# Shaping an antibody interface against a DUF2922 protein

The target is a DUF2922 domain-containing protein: MKEWKISFFNKDGVQDSMTISADTCPSIEEAATLVRSKLYPVAAELDEVNLPDTVASPVAKTLKSQHSVEITAITEVA

The starting binder is an antibody Fv: VH: QITLKESGPTLVKPTQTLTLTCTFSGFSLADTPSLDSWIRQPPGKALEWLASILSPGVKYYNPSLKSRLTVTKDTSKNQVVLTMTNMDPVDTATYYCARNLGPYPKYWGQGTLVTVSS VL: DIQMTQSPSSLSTSVGDRVTITCRASQDVRKYVAWYQQKPGKAPKLLIYDATSLQSGVASRFSGSGSGTDFTFTISSLQPEDVATYFCQQVDSTAHTFGQGTKLEIK

Predicted complex (target, then binder):
């Protein structure tokens, strides 16, 4: 199990990060889901209940368009 | 109404492997990705986080227990499964599963007491 | 691992009193702290998340404050049903850790 650092700009344009464990590099969508859940837990829960039968909206796109949060890198932690 | 229920053995012997299953009702794991967690509590003691899982490839483990833990999510069965190897009497605890609000456990199962003794 | 140290370990006070419980993190956890209520034989209940945000359906007498390393949980006017053990939790790091708990009783 490797450690991965998800780097992102928060809504104020400041670089921030979070670390996860995964055997392989997480996808952009997995990373965006975790960042969104941490930064906006209520919004993430509302999507869980309010989008019952729709084409999946890309979380990374929603995170950028609605919150101005953008993932900039996913790197392995040595 | 979301409900979670832990199931598995209530008594294990030292060195055995514990497997616990969390079954979700009123909710589909396949439709809504979120973190799901396992937490334990020894009798009269503090809560201890064990593991969280988003997807088969994205999992978090308590570093002090990582070598003994495996968490999996089976969306077709609506289940999250915890395996803990090499059980010891100090692992006697109530084991809870939970679905998170973001990183925070919010919807908890009722818990299952697992006793480890000869 | 980030340690969460709660104070006090136990507290006995009267209905209507203001209750304050503190949690200190061994390092900066920003705002990523939650508070839980646990009654005997029950799973914990999430009361406060993100240090200050009241969970839906939780009474307004409960509140949280703080950031960084020092966090406070307050019950503005203690009610009989608030007898429980209260826990803080940090989730800033991947090793999510709980405080040891504070047992609250009524005199």
């Amino acid at each position: 199990m490797k450690e991965w650092k998800i780097s992102f700009f928060n809504k104020d344009g400041v670089q921030d990060s979070m670390t996860i464990s995964a055997d392989t590099c997480p996808s952009i969508e997995e990373a965006a889901t975790l960042v969104r859940s941490k930064l906006y837990p209520v919004a993430a829960e509302l999507d869980e209940v309010n989008l019952p039968d729709t084409v999946a909206s890309p979380v990374a796109k929603t995170l950028k368009s609605q919150h101005s949060v953008e993932i900039t890198a996913i790197t392995e932690v040595a | 109404q979301i409900t979670l229920k832990e199931s598995g053995p209530t008594l294990v012997k030292p060195t055995q492997t514990l497997t616990l299953t969390c079954t979700f009702s009123g909710f589909s794991l396949a439709d809504t990705p979120s973190l799901d967690s396992w937490i334990r509590q020894p009798p009269g003691k503090a809560l201890e986080w064990l593991a969280s899982i988003l997807s088969p490839g994205v999992k978090y483990y308590n570093p002090s227990l990582k070598s003994r833990l495996t968490v999996t999510k089976d969306t077709s069965k609506n289940q999250v499964v915890l395996t803990m190897t090499n059980m010891d009497p100090v692992d006697t605890a109530t084991y809870y599963c939970a679905r998170n609000l973001g990183p925070y456990p919010k919807y908890w199962g009722q818990g299952t007491l697992v006793t480890v003794s000869s | 691992d980030i340690q969460m140290t709660q104070s006090p370990s136990s507290l006995s006070t009267s209905v209507g009193d203001r209750v304050t419980i503190t949690c200190r993190a061994s390092q900066d956890v920003r705002k990523y702290v939650a508070w839980y209520q646990q009654k005997p034989g029950k799973a914990p209940k999430l009361l406060i998340y993100d240090a200050t945000s009241l969970q839906s359906g939780v009474a307004s007498r409960f509140s949280g404050s703080g950031s960084g390393t020092d966090f406070t949980f307050t019950i503005s006017s203690l009610q009989p049903e608030d007898v429980a053990t209260y826990f803080c939790q940090q989730v800033d790091s991947t090793a999510h850790t709980f405080g040891q708990g504070t047992k609250l009783e009524i005199k």

The site includes a largely helical stretch of the target, from Glu30 to Val49, where hydrophobic Leu34, Pro41 and Val42 lie among charged Lys38, Glu45 and Glu48. It also takes in a strand from Asp16 to Ala22 and nearby loops.

All structures and binding effects here are computed, not measured. Numbering runs sequentially along each chain and follows no antibody convention. Each candidate is compared with the parent, the best design up to that point.

## CDR-H1, CDR-L1 and CDR-H3

Q: What does heavy-chain T32V do in CDR-H1?

A: The candidate ranks about the same, so the parent stays. Threonine and valine both rest against target Glu48. They share a branched shape, which suggests that the threonine hydroxyl adds little here.

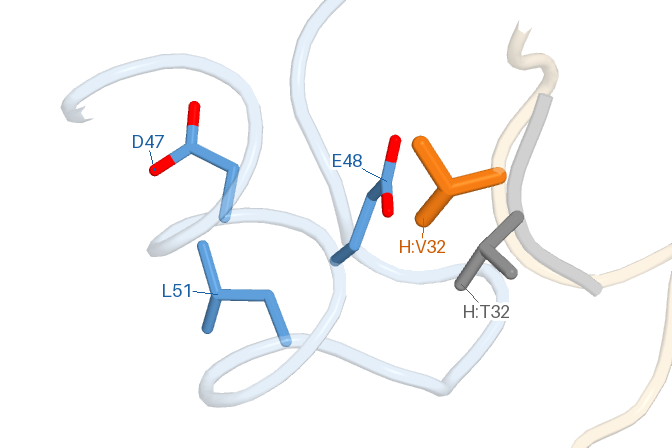
Heavy-chain T32V beside target Asp47, Glu48 and Leu51, with the old side chain gray, the new one orange and target residues blue. Dashes in these pictures mark polar contacts in a single prediction; a bond that most other predictions lack is treated as absent in the text.

Q: How does light-chain Y32D, in CDR-L1, fare?

A: It is predicted to weaken binding greatly and is dropped. Light-chain Tyr32 lies against target Lys38, whereas the aspartate candidate cannot be placed on the target with confidence. A negative charge near lysine sounds attractive, but lysine also has a long hydrocarbon stem that a ring can cover. Losing that cover may be the cost, though no reliable structure confirms it.

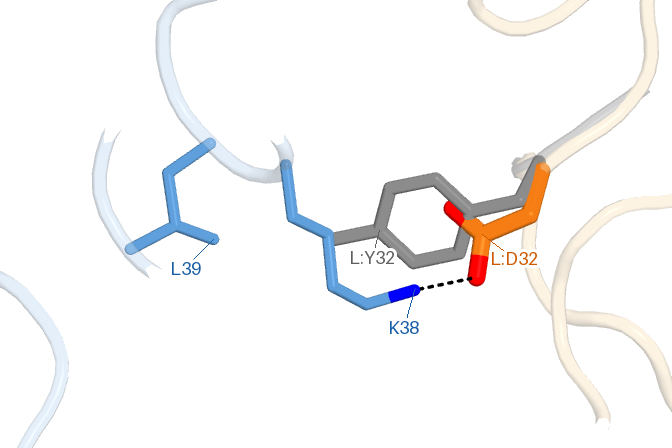
Light-chain Y32D with target Lys38 and Leu39.

Q: What follows from heavy-chain P103F in CDR-H3?

A: This candidate ranks better and becomes the parent. Proline contacts only target Lys38, while phenylalanine also reaches Met18, Leu34 and Ser37. The larger ring probably fills a partly hydrophobic space between strand and helix. Elsewhere, the backbone of light-chain Val91 gains a hydrogen bond to target Lys38, although heavy-chain Lys59 loses its backbone bond with target Ser21.

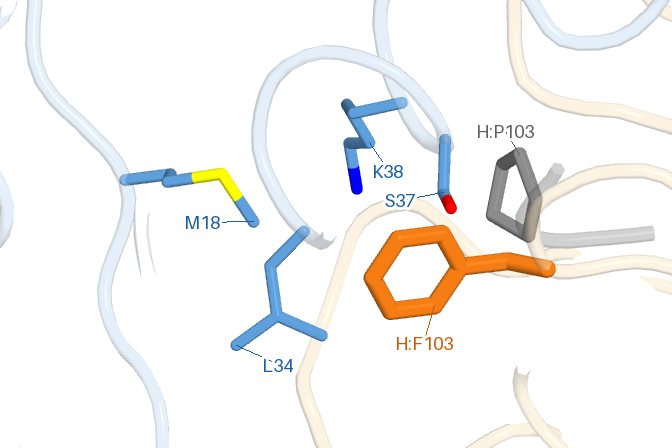
Heavy-chain P103F with target Met18, Leu34, Ser37 and Lys38.

Q: Where does heavy-chain P33E, in CDR-H1, leave the design?

A: Roughly level with the parent, which is kept. Proline only grazes target Thr33 and Glu48. Glutamate sits near the like-charged target Glu30, and the light-chain Val91 hydrogen bond disappears. Both changes look unfavorable, so the contacts do not explain the tie.

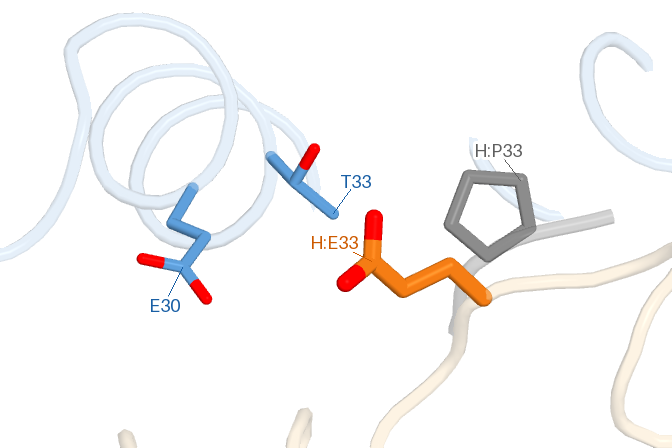
Heavy-chain P33E near target Glu30 and Thr33.

## CDR-H2 and the surrounding surface

Q: What happens when heavy-chain L54F in CDR-H2 accompanies light-chain D92Y in CDR-L3?

A: The pair ranks far worse, and neither substitution is kept. In the parent, heavy-chain Leu54 nestles against target Glu30, Thr33 and Leu34, while light-chain Asp92 meets target Lys38 through a salt bridge and a backbone hydrogen bond. The candidate has no dependable modelled complex. Crowding by the rings or loss of the charge could be responsible, and the two substitutions cannot be judged separately.

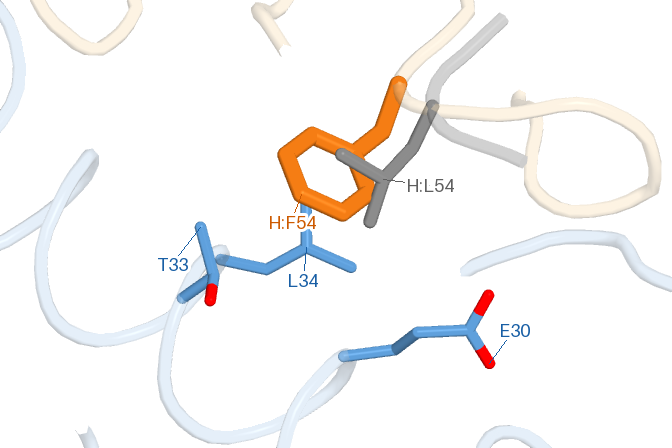
Heavy-chain L54F with target Glu30, Thr33 and Leu34.

Q: And heavy-chain Y61G in CDR-H2 with light-chain Y49F in the framework?

A: Predicted binding hardly changes, and the parent stands. Glycine gives up the contact of heavy-chain Tyr61 with target Met1, while light-chain Phe49 covers target Pro41 and Val42 just as tyrosine does. Both the heavy-chain ring and the light-chain hydroxyl appear dispensable.

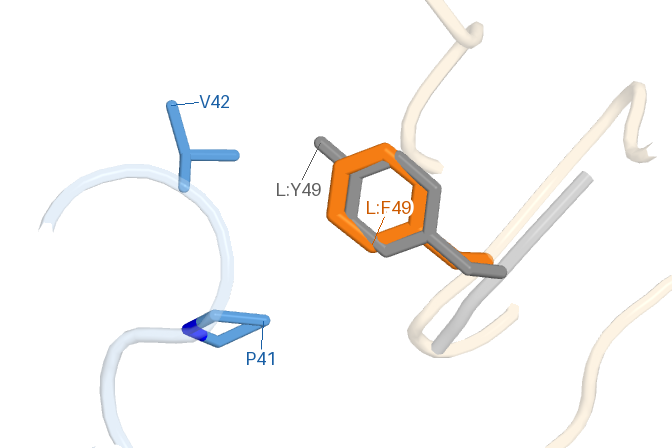
Light-chain Y49F beside target Pro41 and Val42.

Q: How does heavy-chain T32D/F103N, spanning CDR-H1 and CDR-H3, compare?

A: It is expected to hurt and is set aside. Aspartate loses the threonine's contact with target Glu48. Asparagine merely brushes target Ser37 and Lys38, and no longer reaches Met18 or Leu34. A small polar group is plausibly a poor replacement for the ring, but an acid near target Glu48 may share the blame.

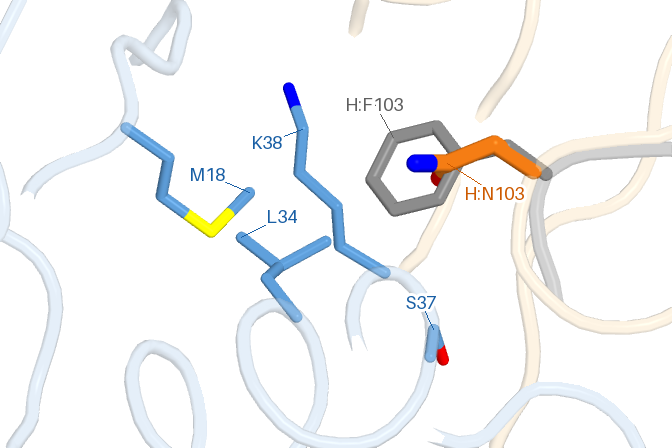
Heavy-chain F103N with target Met18, Leu34, Ser37 and Lys38.

Q: What is the effect of heavy-chain V58Q in CDR-H2?

A: The candidate ranks worse, so valine stays. Valine sits against target Glu30 and Leu34. Glutamine keeps the Glu30 contact, reaches target Pro26 and hydrogen-bonds to the backbone of Thr24, but leaves Leu34. The new bond may not repay the cost of taking a flexible, polar side chain out of water.

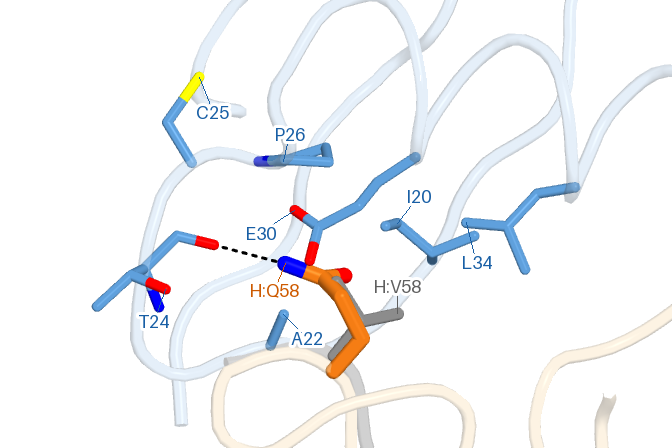
Heavy-chain V58Q among target residues including Thr24, Pro26, Glu30 and Leu34.

## CDR-H3, the light chain and CDR-H1

Q: What does heavy-chain F103Y do in CDR-H3?

A: It makes no clear difference, and phenylalanine is retained. Either ring contacts target Met18, Leu34, Ser37 and Lys38, so the ring seems to matter more than the hydroxyl. Heavy-chain Lys59 regains its backbone bond with target Ser21, while light-chain Asp92 loses its salt bridge to target Lys38.

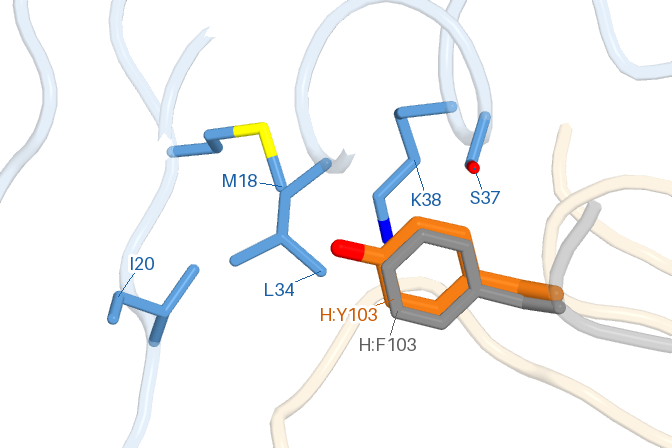
Heavy-chain F103Y with target Met18, Ile20, Leu34, Ser37 and Lys38.

Q: How does light-chain Y32F/Y49L, in CDR-L1 and the framework, rank?

A: About even with the parent, which remains in place. Light-chain Phe32 preserves the tyrosine's contact with target Lys38. Light-chain Leu49 only skims target Pro41, where tyrosine covers Pro41 and Val42. The Asp92 salt bridge from the light chain is lost, and heavy-chain Gly57 gains a backbone bond with target Asp23, so small effects may cancel.

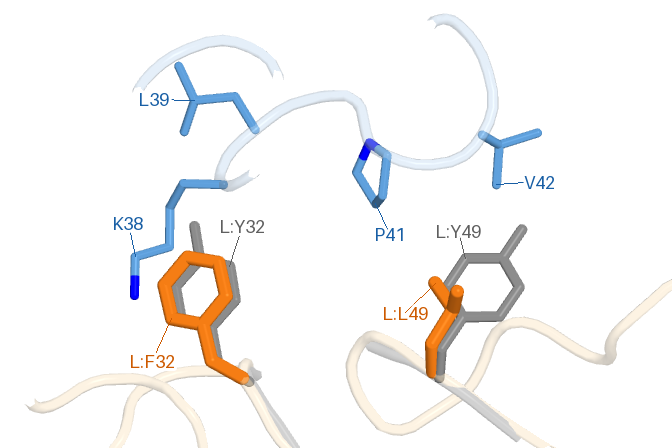
Light-chain Y32F/Y49L with target Lys38, Leu39, Pro41 and Val42.

Q: What about heavy-chain P33G in CDR-H1 together with light-chain Y32H in CDR-L1?

A: Binding is expected to stay much the same, and neither is carried forward. Glycine, like proline, makes only glancing contact around target Thr33. Histidine still lies against target Lys38, although the light-chain Asp92 salt bridge is again absent. Tyrosine, phenylalanine and histidine all serve at light-chain position 32 where aspartate does not, suggesting a preference for a flat ring.

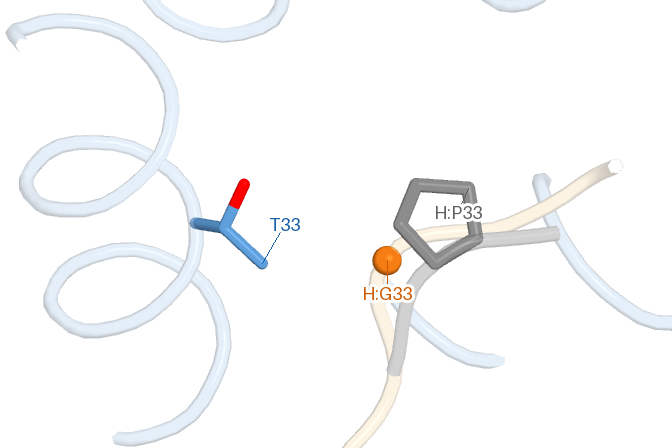
Heavy-chain P33G near target Thr33.

Q: What comes of heavy-chain L101N in CDR-H3?

A: It ranks far worse and is discarded. Leucine presses against target Pro41 and Glu45. Asparagine contacts target Pro41 and Val42, hydrogen-bonding to the Val42 backbone, but leaves Glu45. Heavy-chain Lys106 also loses its salt bridge to target Glu45, and heavy-chain Thr32 its contact with target Glu48. Leucine probably supplies nonpolar packing that also holds its neighbors in position.

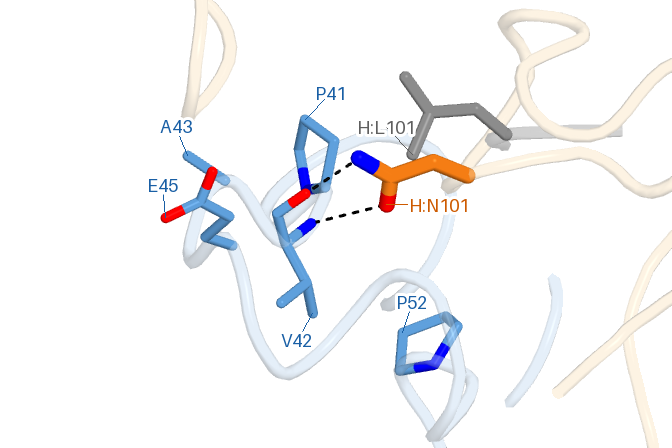
Heavy-chain L101N with target Pro41, Val42, Ala43, Glu45 and Pro52.

## The heavy-chain loops

Q: How does the design respond to heavy-chain G57T in CDR-H2?

A: The substitution is predicted to strengthen binding, and this candidate becomes the parent. Glycine scarcely meets target Ala22 and Asp23, whereas threonine forms a backbone-to-backbone hydrogen bond with Asp23. Heavy-chain Lys59 also pairs with the backbone of target Ser21 and contacts Met1. Threonine is less flexible than glycine and favors extended conformations, so it may steady the loop alongside the target strand.

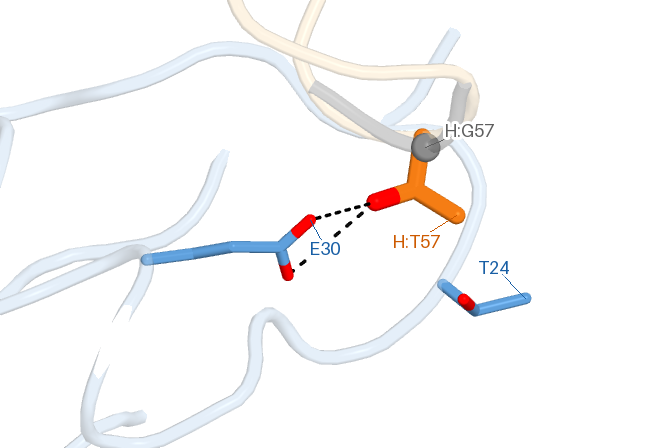
Heavy-chain G57T with target Thr24 and Glu30.

Q: Where does heavy-chain P33L/K106L, in CDR-H1 and CDR-H3, land?

A: It ranks worse, leaving the parent unchanged. Heavy-chain Leu33 settles against target Glu30 and Thr33, where proline only grazes Thr33. However, heavy-chain Leu106 has no lasting contact in place of the lysine's salt bridge to target Glu45, and heavy-chain Arg99 loses its bridge to target Glu48. The lost charge pairs likely outweigh the added packing, though neither substitution is tested alone.

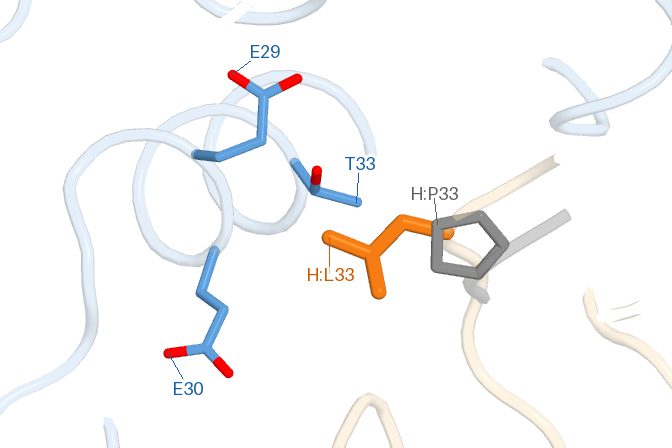
Heavy-chain P33L beside target Glu29, Glu30 and Thr33.

Q: What does heavy-chain D31K/S34T do in CDR-H1?

A: The pair is expected to help, and both substitutions are kept. Neither original residue contacts the target consistently. Heavy-chain Lys31 forms a salt bridge with target Asp53 and hydrogen-bonds to the backbones of Glu48 and Leu51, while heavy-chain Thr34 just brushes target Glu48. A positive charge suits this acidic patch, but the gain can be assigned only to the pair.

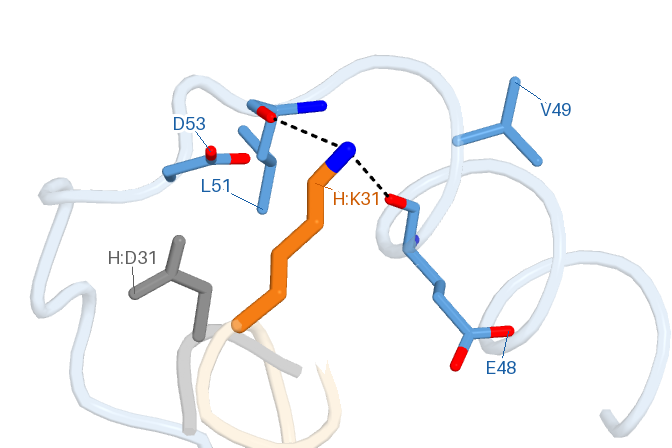
Heavy-chain D31K with target Glu48, Val49, Leu51 and Asp53.

## The whole interface

The best design overall carries heavy-chain D31K/S34T/G57T/P103F and an unchanged light chain. It ranks far better than the start, and its interface is predicted with confidence.

Its sequence is: VH: QITLKESGPTLVKPTQTLTLTCTFSGFSLAKTPTLDSWIRQPPGKALEWLASILSPTVKYYNPSLKSRLTVTKDTSKNQVVLTMTNMDPVDTATYYCARNLGFYPKYWGQGTLVTVSS VL: DIQMTQSPSSLSTSVGDRVTITCRASQDVRKYVAWYQQKPGKAPKLLIYDATSLQSGVASRFSGSGSGTDFTFTISSLQPEDVATYFCQQVDSTAHTFGQGTKLEIK

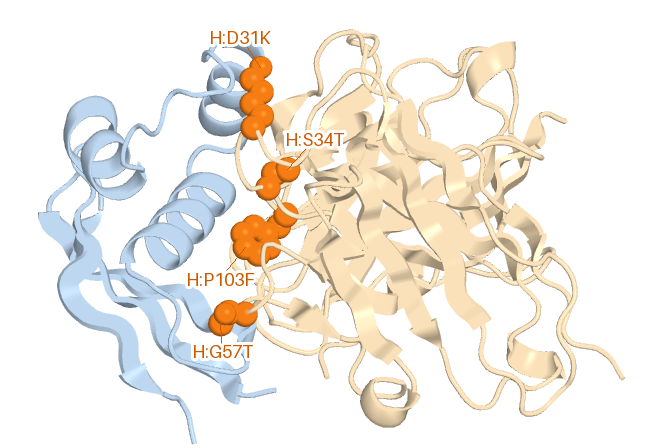
The final complex, with the target pale blue, the binder pale orange and side chains that differ from the start as orange spheres.

Around target Leu34 and Lys38, the predictions favor rings: phenylalanine or tyrosine at heavy-chain position 103, and an aromatic side chain at light-chain position 32. In heavy-chain CDR-H2, they favor threonine at 57, with backbone pairing to the target, and valine over glutamine at 58. Toward the target's acidic Glu45, Glu48 and Asp53, they favor nonpolar heavy-chain Leu101 along with positive heavy-chain Arg99, Lys106 and Lys31, the last accompanied by Thr34.

Heavy-chain position 61 and light-chain position 49 appear more forgiving. The predictions argue against aspartate at light-chain 32, against combining heavy-chain L54F with light-chain D92Y, and against giving up the salt bridge to target Glu45. They also disfavor trading hydrophobic packing for an amide at heavy-chain 58 or 101, even when that brings a new hydrogen bond.